Edits to a nanobody modelled against a CdiI immunity protein

The target was a CdiI immunity protein domain-containing protein from Pseudomonadota.

Target sequence: MSEILEYFFDAYFHQDWREDYASSFKAVEDFAKFESIESKAKLVGALNDLLKKEDLPQNTINKLGGNFKPESEGMEVREWIIRVLEILCR

Starting nanobody, numbered sequentially along the chain: QVQLVESGGGLVQPGGSLRLSCAASGFTSRFGNMGWFRQDPGKEREFVAALIGFPGTPAYADSVKGRFTISRDNAKNTLYLQMNNPKPEDTAVYYCARLDPRFTVITAESVRYWGQGTQVTVSS

The predicted pose of the binder on its target:
Amino acid sequence: MSEILEYFFDAYFHQDWREDYASSFKAVEDFAKFESIESKAKLVGALNDLLKKEDLPQNTINKLGGNFKPESEGMEVREWIIRVLEILCR
Amino acid sequence: QVQLVESGGGLVQPGGSLRLSCAASGFTSRFGNMGWFRQDPGKEREFVAALIGFPGTPAYADSVKGRFTISRDNAKNTLYLQMNNPKPEDTAVYYCARLDPRFTVITAESVRYWGQGTQVTVSS
Repeated sequence: MSEILEYFFDAYFHQDWREDYASSFKAVEDFAKFESIESKAKLVGALNDLLKKEDLPQNTINKLGGNFKPESEGMEVREWIIRVLEILCR
Repeated sequence: QVQLVESGGGLVQPGGSLRLSCAASGFTSRFGNMGWFRQDPGKEREFVAALIGFPGTPAYADSVKGRFTISRDNAKNTLYLQMNNPKPEDTAVYYCARLDPRFTVITAESVRYWGQGTQVTVSS
């Protein structure tokens, strides 16, 4: 499991993250805004690596130490990852 | 439930050393966004040292650079402050803190969660 994925979810999807953000995508926007170019590139790489897997369990994101599940926003895990990548690559 | 529990405070003589510990629970990060603050009676809490961002870059207040060292034991989810050559001016309650990564200037406003504090007294 990628260390940058663990960091991202722990730092931005912390215990009280819904007090900071109305949606998961607002947390992603803040990661892109406040973290280094190197960290953003690592997160993009790690997310692309996840998309390459033929088997990607729906609980993959929740297991990364965060307080977030894509299904809480009505999304499959692959759909959520693609939308996150779109934000990070703007 | 996020909890931060400091230990290791006490009385130390100038030129001695003391190591503070902060046992963290309720988050799984082994990286940055943790630090130490201190407070004199009647004053604001002031920044001492932090591990910032990914993977965790040390930062220090000018007043402690070269004397204090921040470190982390990932296996124990524990943050340390090694206080070498302490001065009477370092006398304070020391607080462990979990930091918000959205703040580029580290102040008390950057803190998401505080510990309860541990007293350090440097005798003169």

Binding was never measured; all structures and effects described here are computational predictions.

Design 1 combined F31M, P101F and R102I and was predicted to destabilize the complex severely. In the starting nanobody, F31 lay against target E3, E6 and Y7, P101 touched target Y12, and R102 formed salt bridges with target D20 and D30. The variant could not be placed reliably, so the loss could not be traced to one edit.

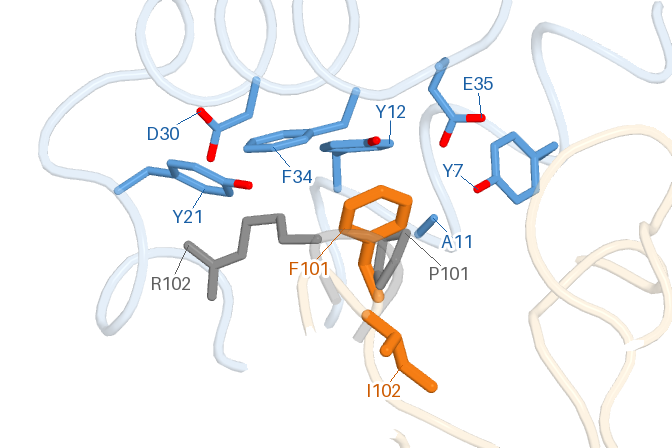
R102I and P101F near target Y12, Y21, D30 and F34, with old side chains gray, new ones orange and target residues blue. The close-ups each come from a single predicted structure, whose polar contacts are dashed; the description keeps to bonds found in a majority of the models.

Design 2, with F31L, N33L and R112M, was also computed to be highly unfavorable and gave no dependable pose. Binder N33 had hydrogen-bonded to target Y7, and R112 to the backbone of target A11. Leucine and methionine side chains cannot make such bonds, which may have contributed.

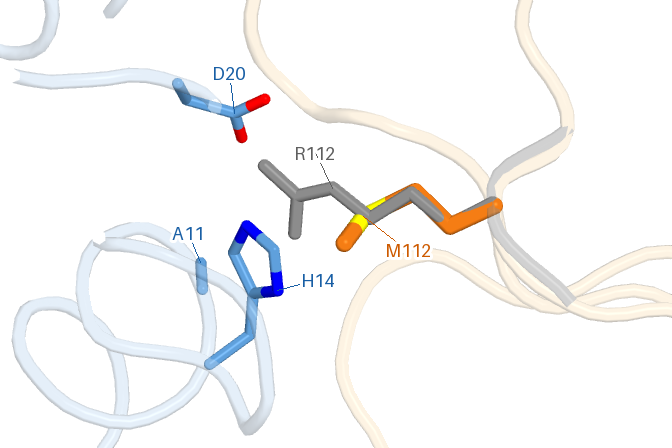
R112M laid onto the earlier pose, near target A11, H14 and D20.

In design 3, S29A, P101G and Y113S made the modelled interaction much weaker. Binder S29 had hydrogen-bonded to target D10 and Y113 to target H14 and D16, while P101 had met target Y12. None of the smaller replacements kept a consistent contact.

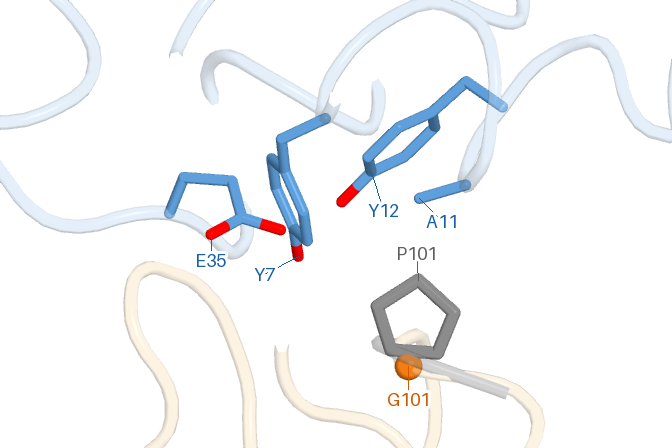
P101G near target Y7, A11 and Y12.

Design 4 carried only R112P, in CDR3, which was expected to reduce affinity sharply. The arginine's contacts with target A11 and H14 disappeared, as did the hydrogen bond from neighboring binder Y113 to H14. Proline lacks the reach of arginine and may also have distorted this end of the loop.

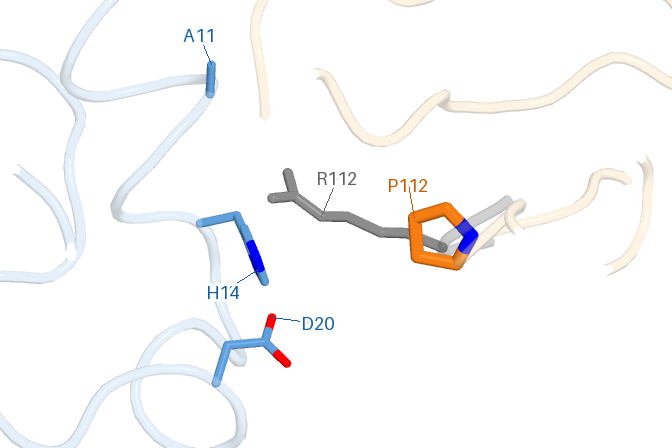
R112P near target A11, H14 and D20.

Design 5 introduced F27Y, R30L and R102V, together predicted to be very harmful. Binder position 27 only grazed target D10 with either ring. L30 gave up a salt bridge to target E6, and V102 retained only target F34 from the arginine's partners D20, Y21, D30 and F34. Losing two positive charges facing an acidic surface probably contributed.

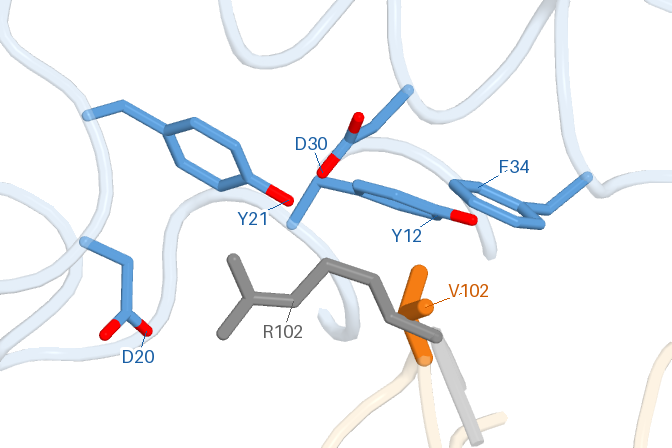
R102V near target D20, Y21, D30 and F34.

Design 6 paired F27I with R102N and was computed to be unfavorable. Binder I27 had no lasting contact. N102 hydrogen-bonded to target D30 and touched F34, but no longer reached D20 or Y21. The starting nanobody remained the best design so far.

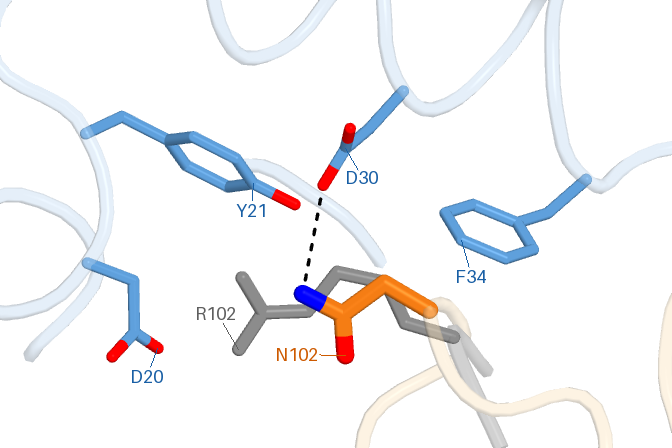
R102N near target D20, Y21, D30 and F34.

For design 7, R30L, F54P and R112E were predicted to destabilize the complex greatly. They replaced two interface arginines and the CDR2 ring that had rested on target E3, I4 and Y7. No reliable pose emerged to separate their effects.

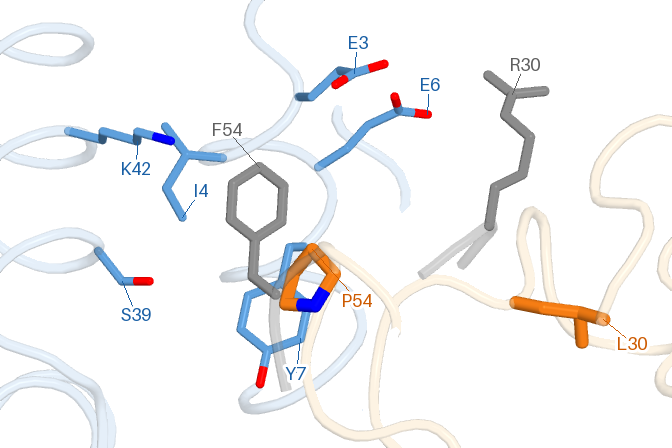
F54P and R30L laid onto the earlier pose, near target E3, I4, E6 and Y7.

With P55E and R102P in design 8, the modelled interaction got stronger. Position 55 in CDR2, previously without a stable partner, now hydrogen-bonded to target S39. P102 lost the salt bridges but still lay against target D20 and Y21. The pose shifted: binder I52 met target F34, the F54 backbone bonded to target Y7, and framework V2 left target Q15. The closer CDR2 fit apparently outweighed the lost charge pairs, though neither edit was tested alone. Both were carried forward.

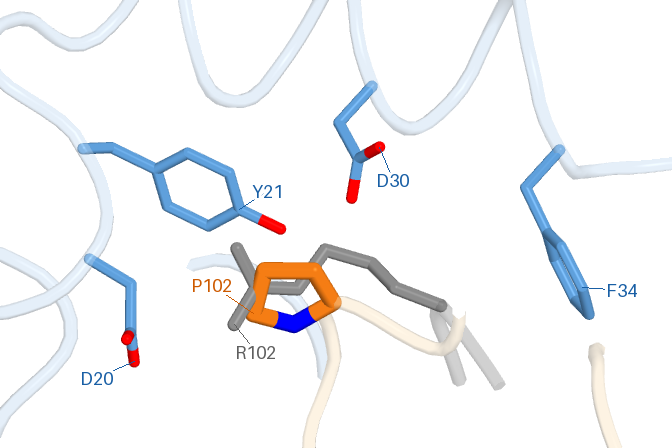
R102P near target D20, Y21, D30 and F34.

Design 9 added F54M and R112H, which were expected to reduce affinity relative to design 8. Binder M54 still touched target E3, I4 and Y7, but lost the S39 contact and the backbone hydrogen bonds to Y7 and E35. Nearby, binder I52 and E55 let go of target F34 and S39. H112 gained a hydrogen bond to target E19, evidently too little to offset the looser CDR2.

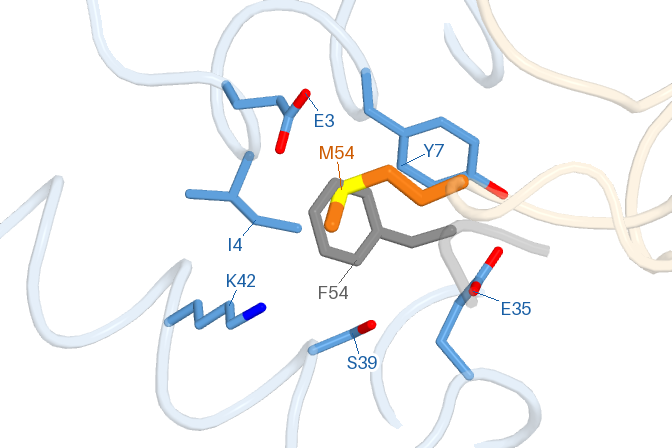
F54M near target E3, I4, Y7, E35 and S39.

Design 10 made the single CDR3 edit D100Y, predicted to stabilize the complex. The aspartate had touched only target H14, whereas tyrosine covered both A11 and H14, and binder R112 gained salt bridges to target E19 and D20. A broader side chain and one less negative charge near these acidic residues plausibly both helped. This became the best design so far.

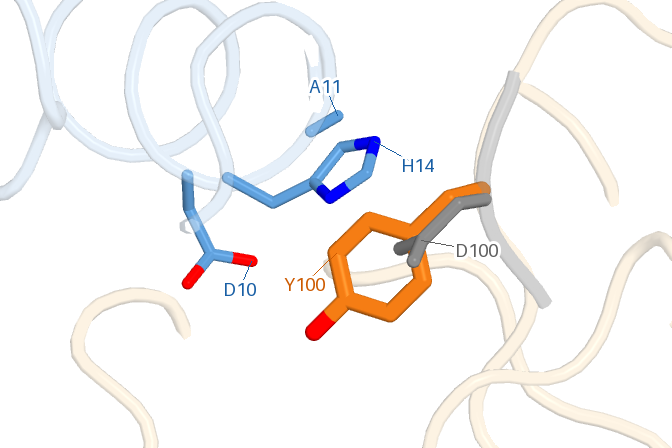
D100Y near target D10, A11 and H14.

F31V, G53I and E55S, in design 11, were computed to be strongly unfavorable. Binder V31 lost the ring's contacts with target E3 and Y7, and S55 lost the bond to target S39. The pose moved, leaving I53 brushing target E3 and D10, where glycine had been near Y7, F34 and E35. The bond from binder N33 to target Y7 also broke.

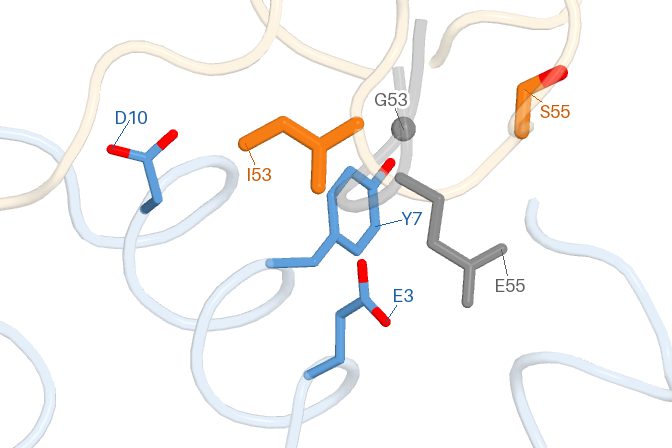
G53I and E55S near target E3, Y7 and D10, with the old binder laid onto the new pose.

Design 12 combined N33R and Y100F, and the modelled interaction got weaker. Binder R33 traded the hydrogen bond to target Y7 for packing on Y7 and A11 and a salt bridge to D10. F100 kept target H14 but lost A11. The long arginine may have crowded this patch despite its new charge pair.

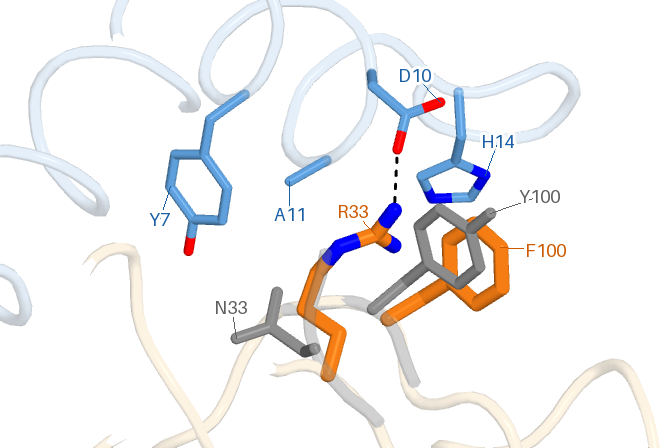
N33R and Y100F near target Y7, D10, A11 and H14.

In design 13, T28Q, F31M and Y113S were predicted to be harmful. Binder Q28 no longer touched target D10, and M31 did not take over the ring's place on target E3 and Y7. Y113 had been only marginally in contact, but its neighbor R112 lost target H14 and D16.

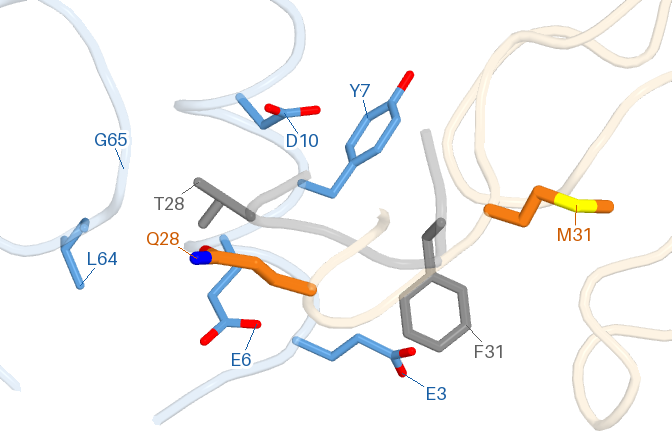
T28Q and F31M near target E3, E6, Y7 and D10.

Design 14 brought I52V, G53K and Y100F to design 10 and was expected to enhance affinity. Binder V52 kept the contact with target F34, and K53 lay against F34 and E35, which glycine had scarcely reached. Its positive charge may have suited E35, although no salt bridge appeared. F100 covered target A11 and H14 as tyrosine had, suggesting that the hydroxyl was dispensable and that N33R was the likelier problem in design 12. All three edits were kept.

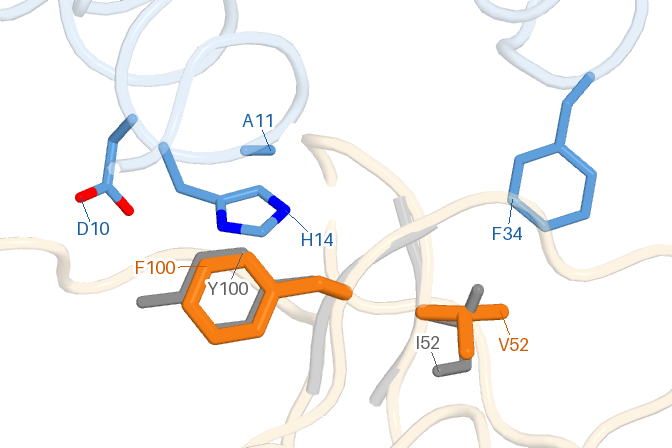
Y100F and I52V near target D10, A11, H14 and F34.

Design 15, with V52N and F54L, was computed to be far less favorable than design 14 and had no trustworthy pose. It put a polar amide where binder V52 had met target F34 and removed the ring spanning target E3, I4, Y7 and S39. Either edit could have undermined the CDR2 packing.

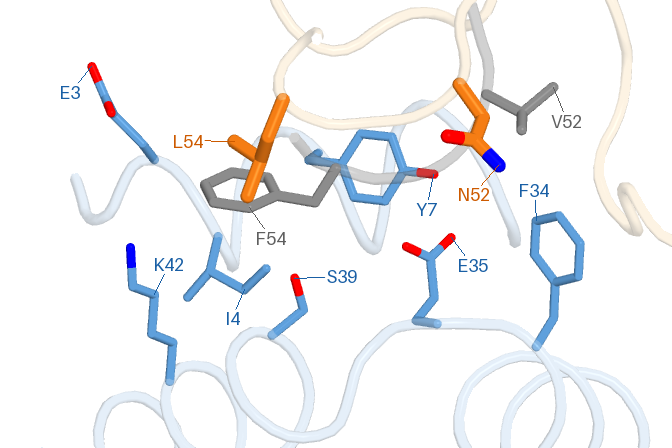
F54L and V52N laid onto the earlier pose, near target I4, Y7, F34 and S39.

R30S, K53G and F100D in design 16 were predicted to destabilize the complex. Binder S30 lost a salt bridge to target E3, and G53 again only skimmed target F34 and E35. D100 hydrogen-bonded to target H14 but left A11. Each edit also made the binder more negative, probably a poor match for this target.

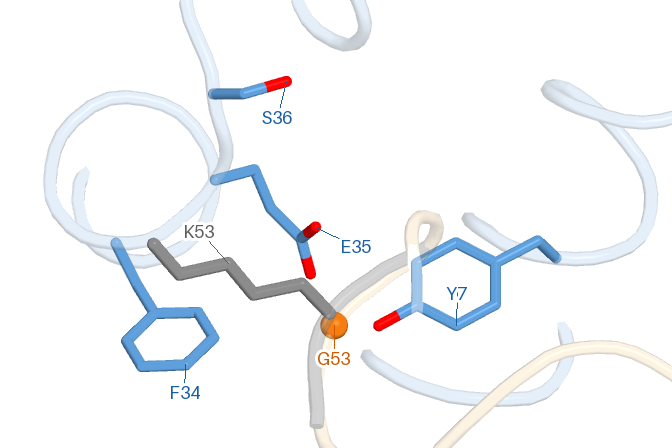
K53G near target Y7, F34, E35 and S36.

Design 17 carried P101E alone, and the modelled interaction became much weaker. Glutamate touched target A11 and Y12 just as proline had, so the local contacts did not explain the result. Elsewhere, binder N33, V52 and K53 lost their contacts with target Y7, F34 and E35, respectively. Added charge or lost loop rigidity may have unsettled the fit.

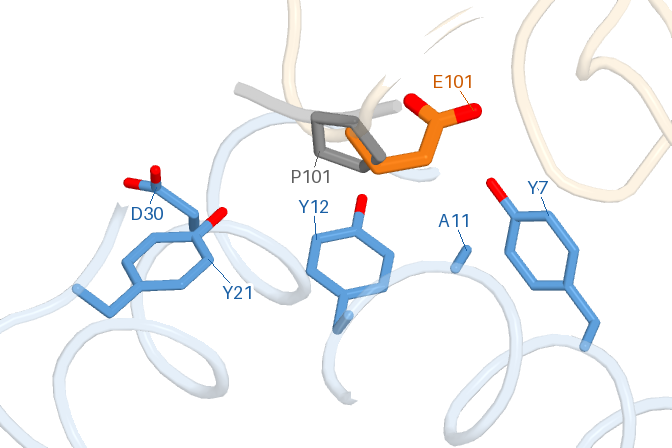
P101E near target Y7, A11, Y12, Y21 and D30.

Design 14 was the best overall, differing from the start by I52V, G53K, P55E, D100F and R102P. Its interface was modelled with confidence and was predicted to be far more favorable than the original.

Final sequence: QVQLVESGGGLVQPGGSLRLSCAASGFTSRFGNMGWFRQDPGKEREFVAALVKFEGTPAYADSVKGRFTISRDNAKNTLYLQMNNPKPEDTAVYYCARLFPPFTVITAESVRYWGQGTQVTVSS

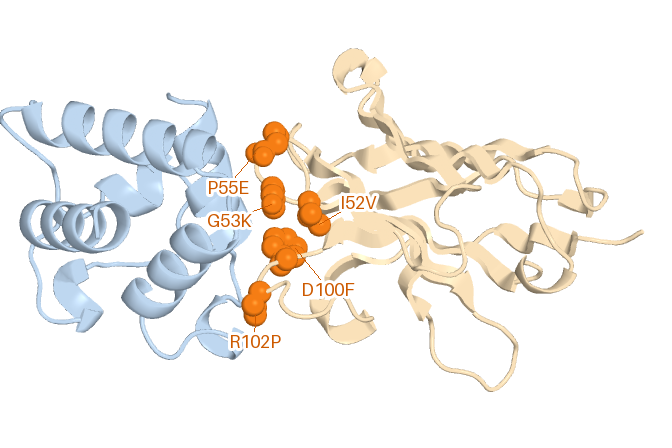
The final complex, with the target pale blue, the binder pale orange and side chains that differ from the start as orange spheres.

Overall, the predictions favored aromatic and compact nonpolar side chains at the core of the interface. Binder F31 and F54 met target E3 and Y7, V52 and F103 met target F34, a ring at position 100 covered target A11 and H14, and prolines at 101 and 102 lay against target Y12, D20 and Y21. Binder N33 and E55 supplied hydrogen bonds to target Y7 and to S36 and S39. Positive side chains faced the acidic residues: binder R30, K53, R98 and R112 met target E3, E35, D10 and D16, respectively.

The clearest edits to avoid, each tested alone, were P101E and R112P, and aspartate at 100 was less favored than tyrosine. Every design that replaced F31, F54 or N33 also fared worse, though always with other edits present. Salt bridges alone were a poor guide, since the predictions favored a design that gave up those of R102 and disfavored one that gained a bridge through R33.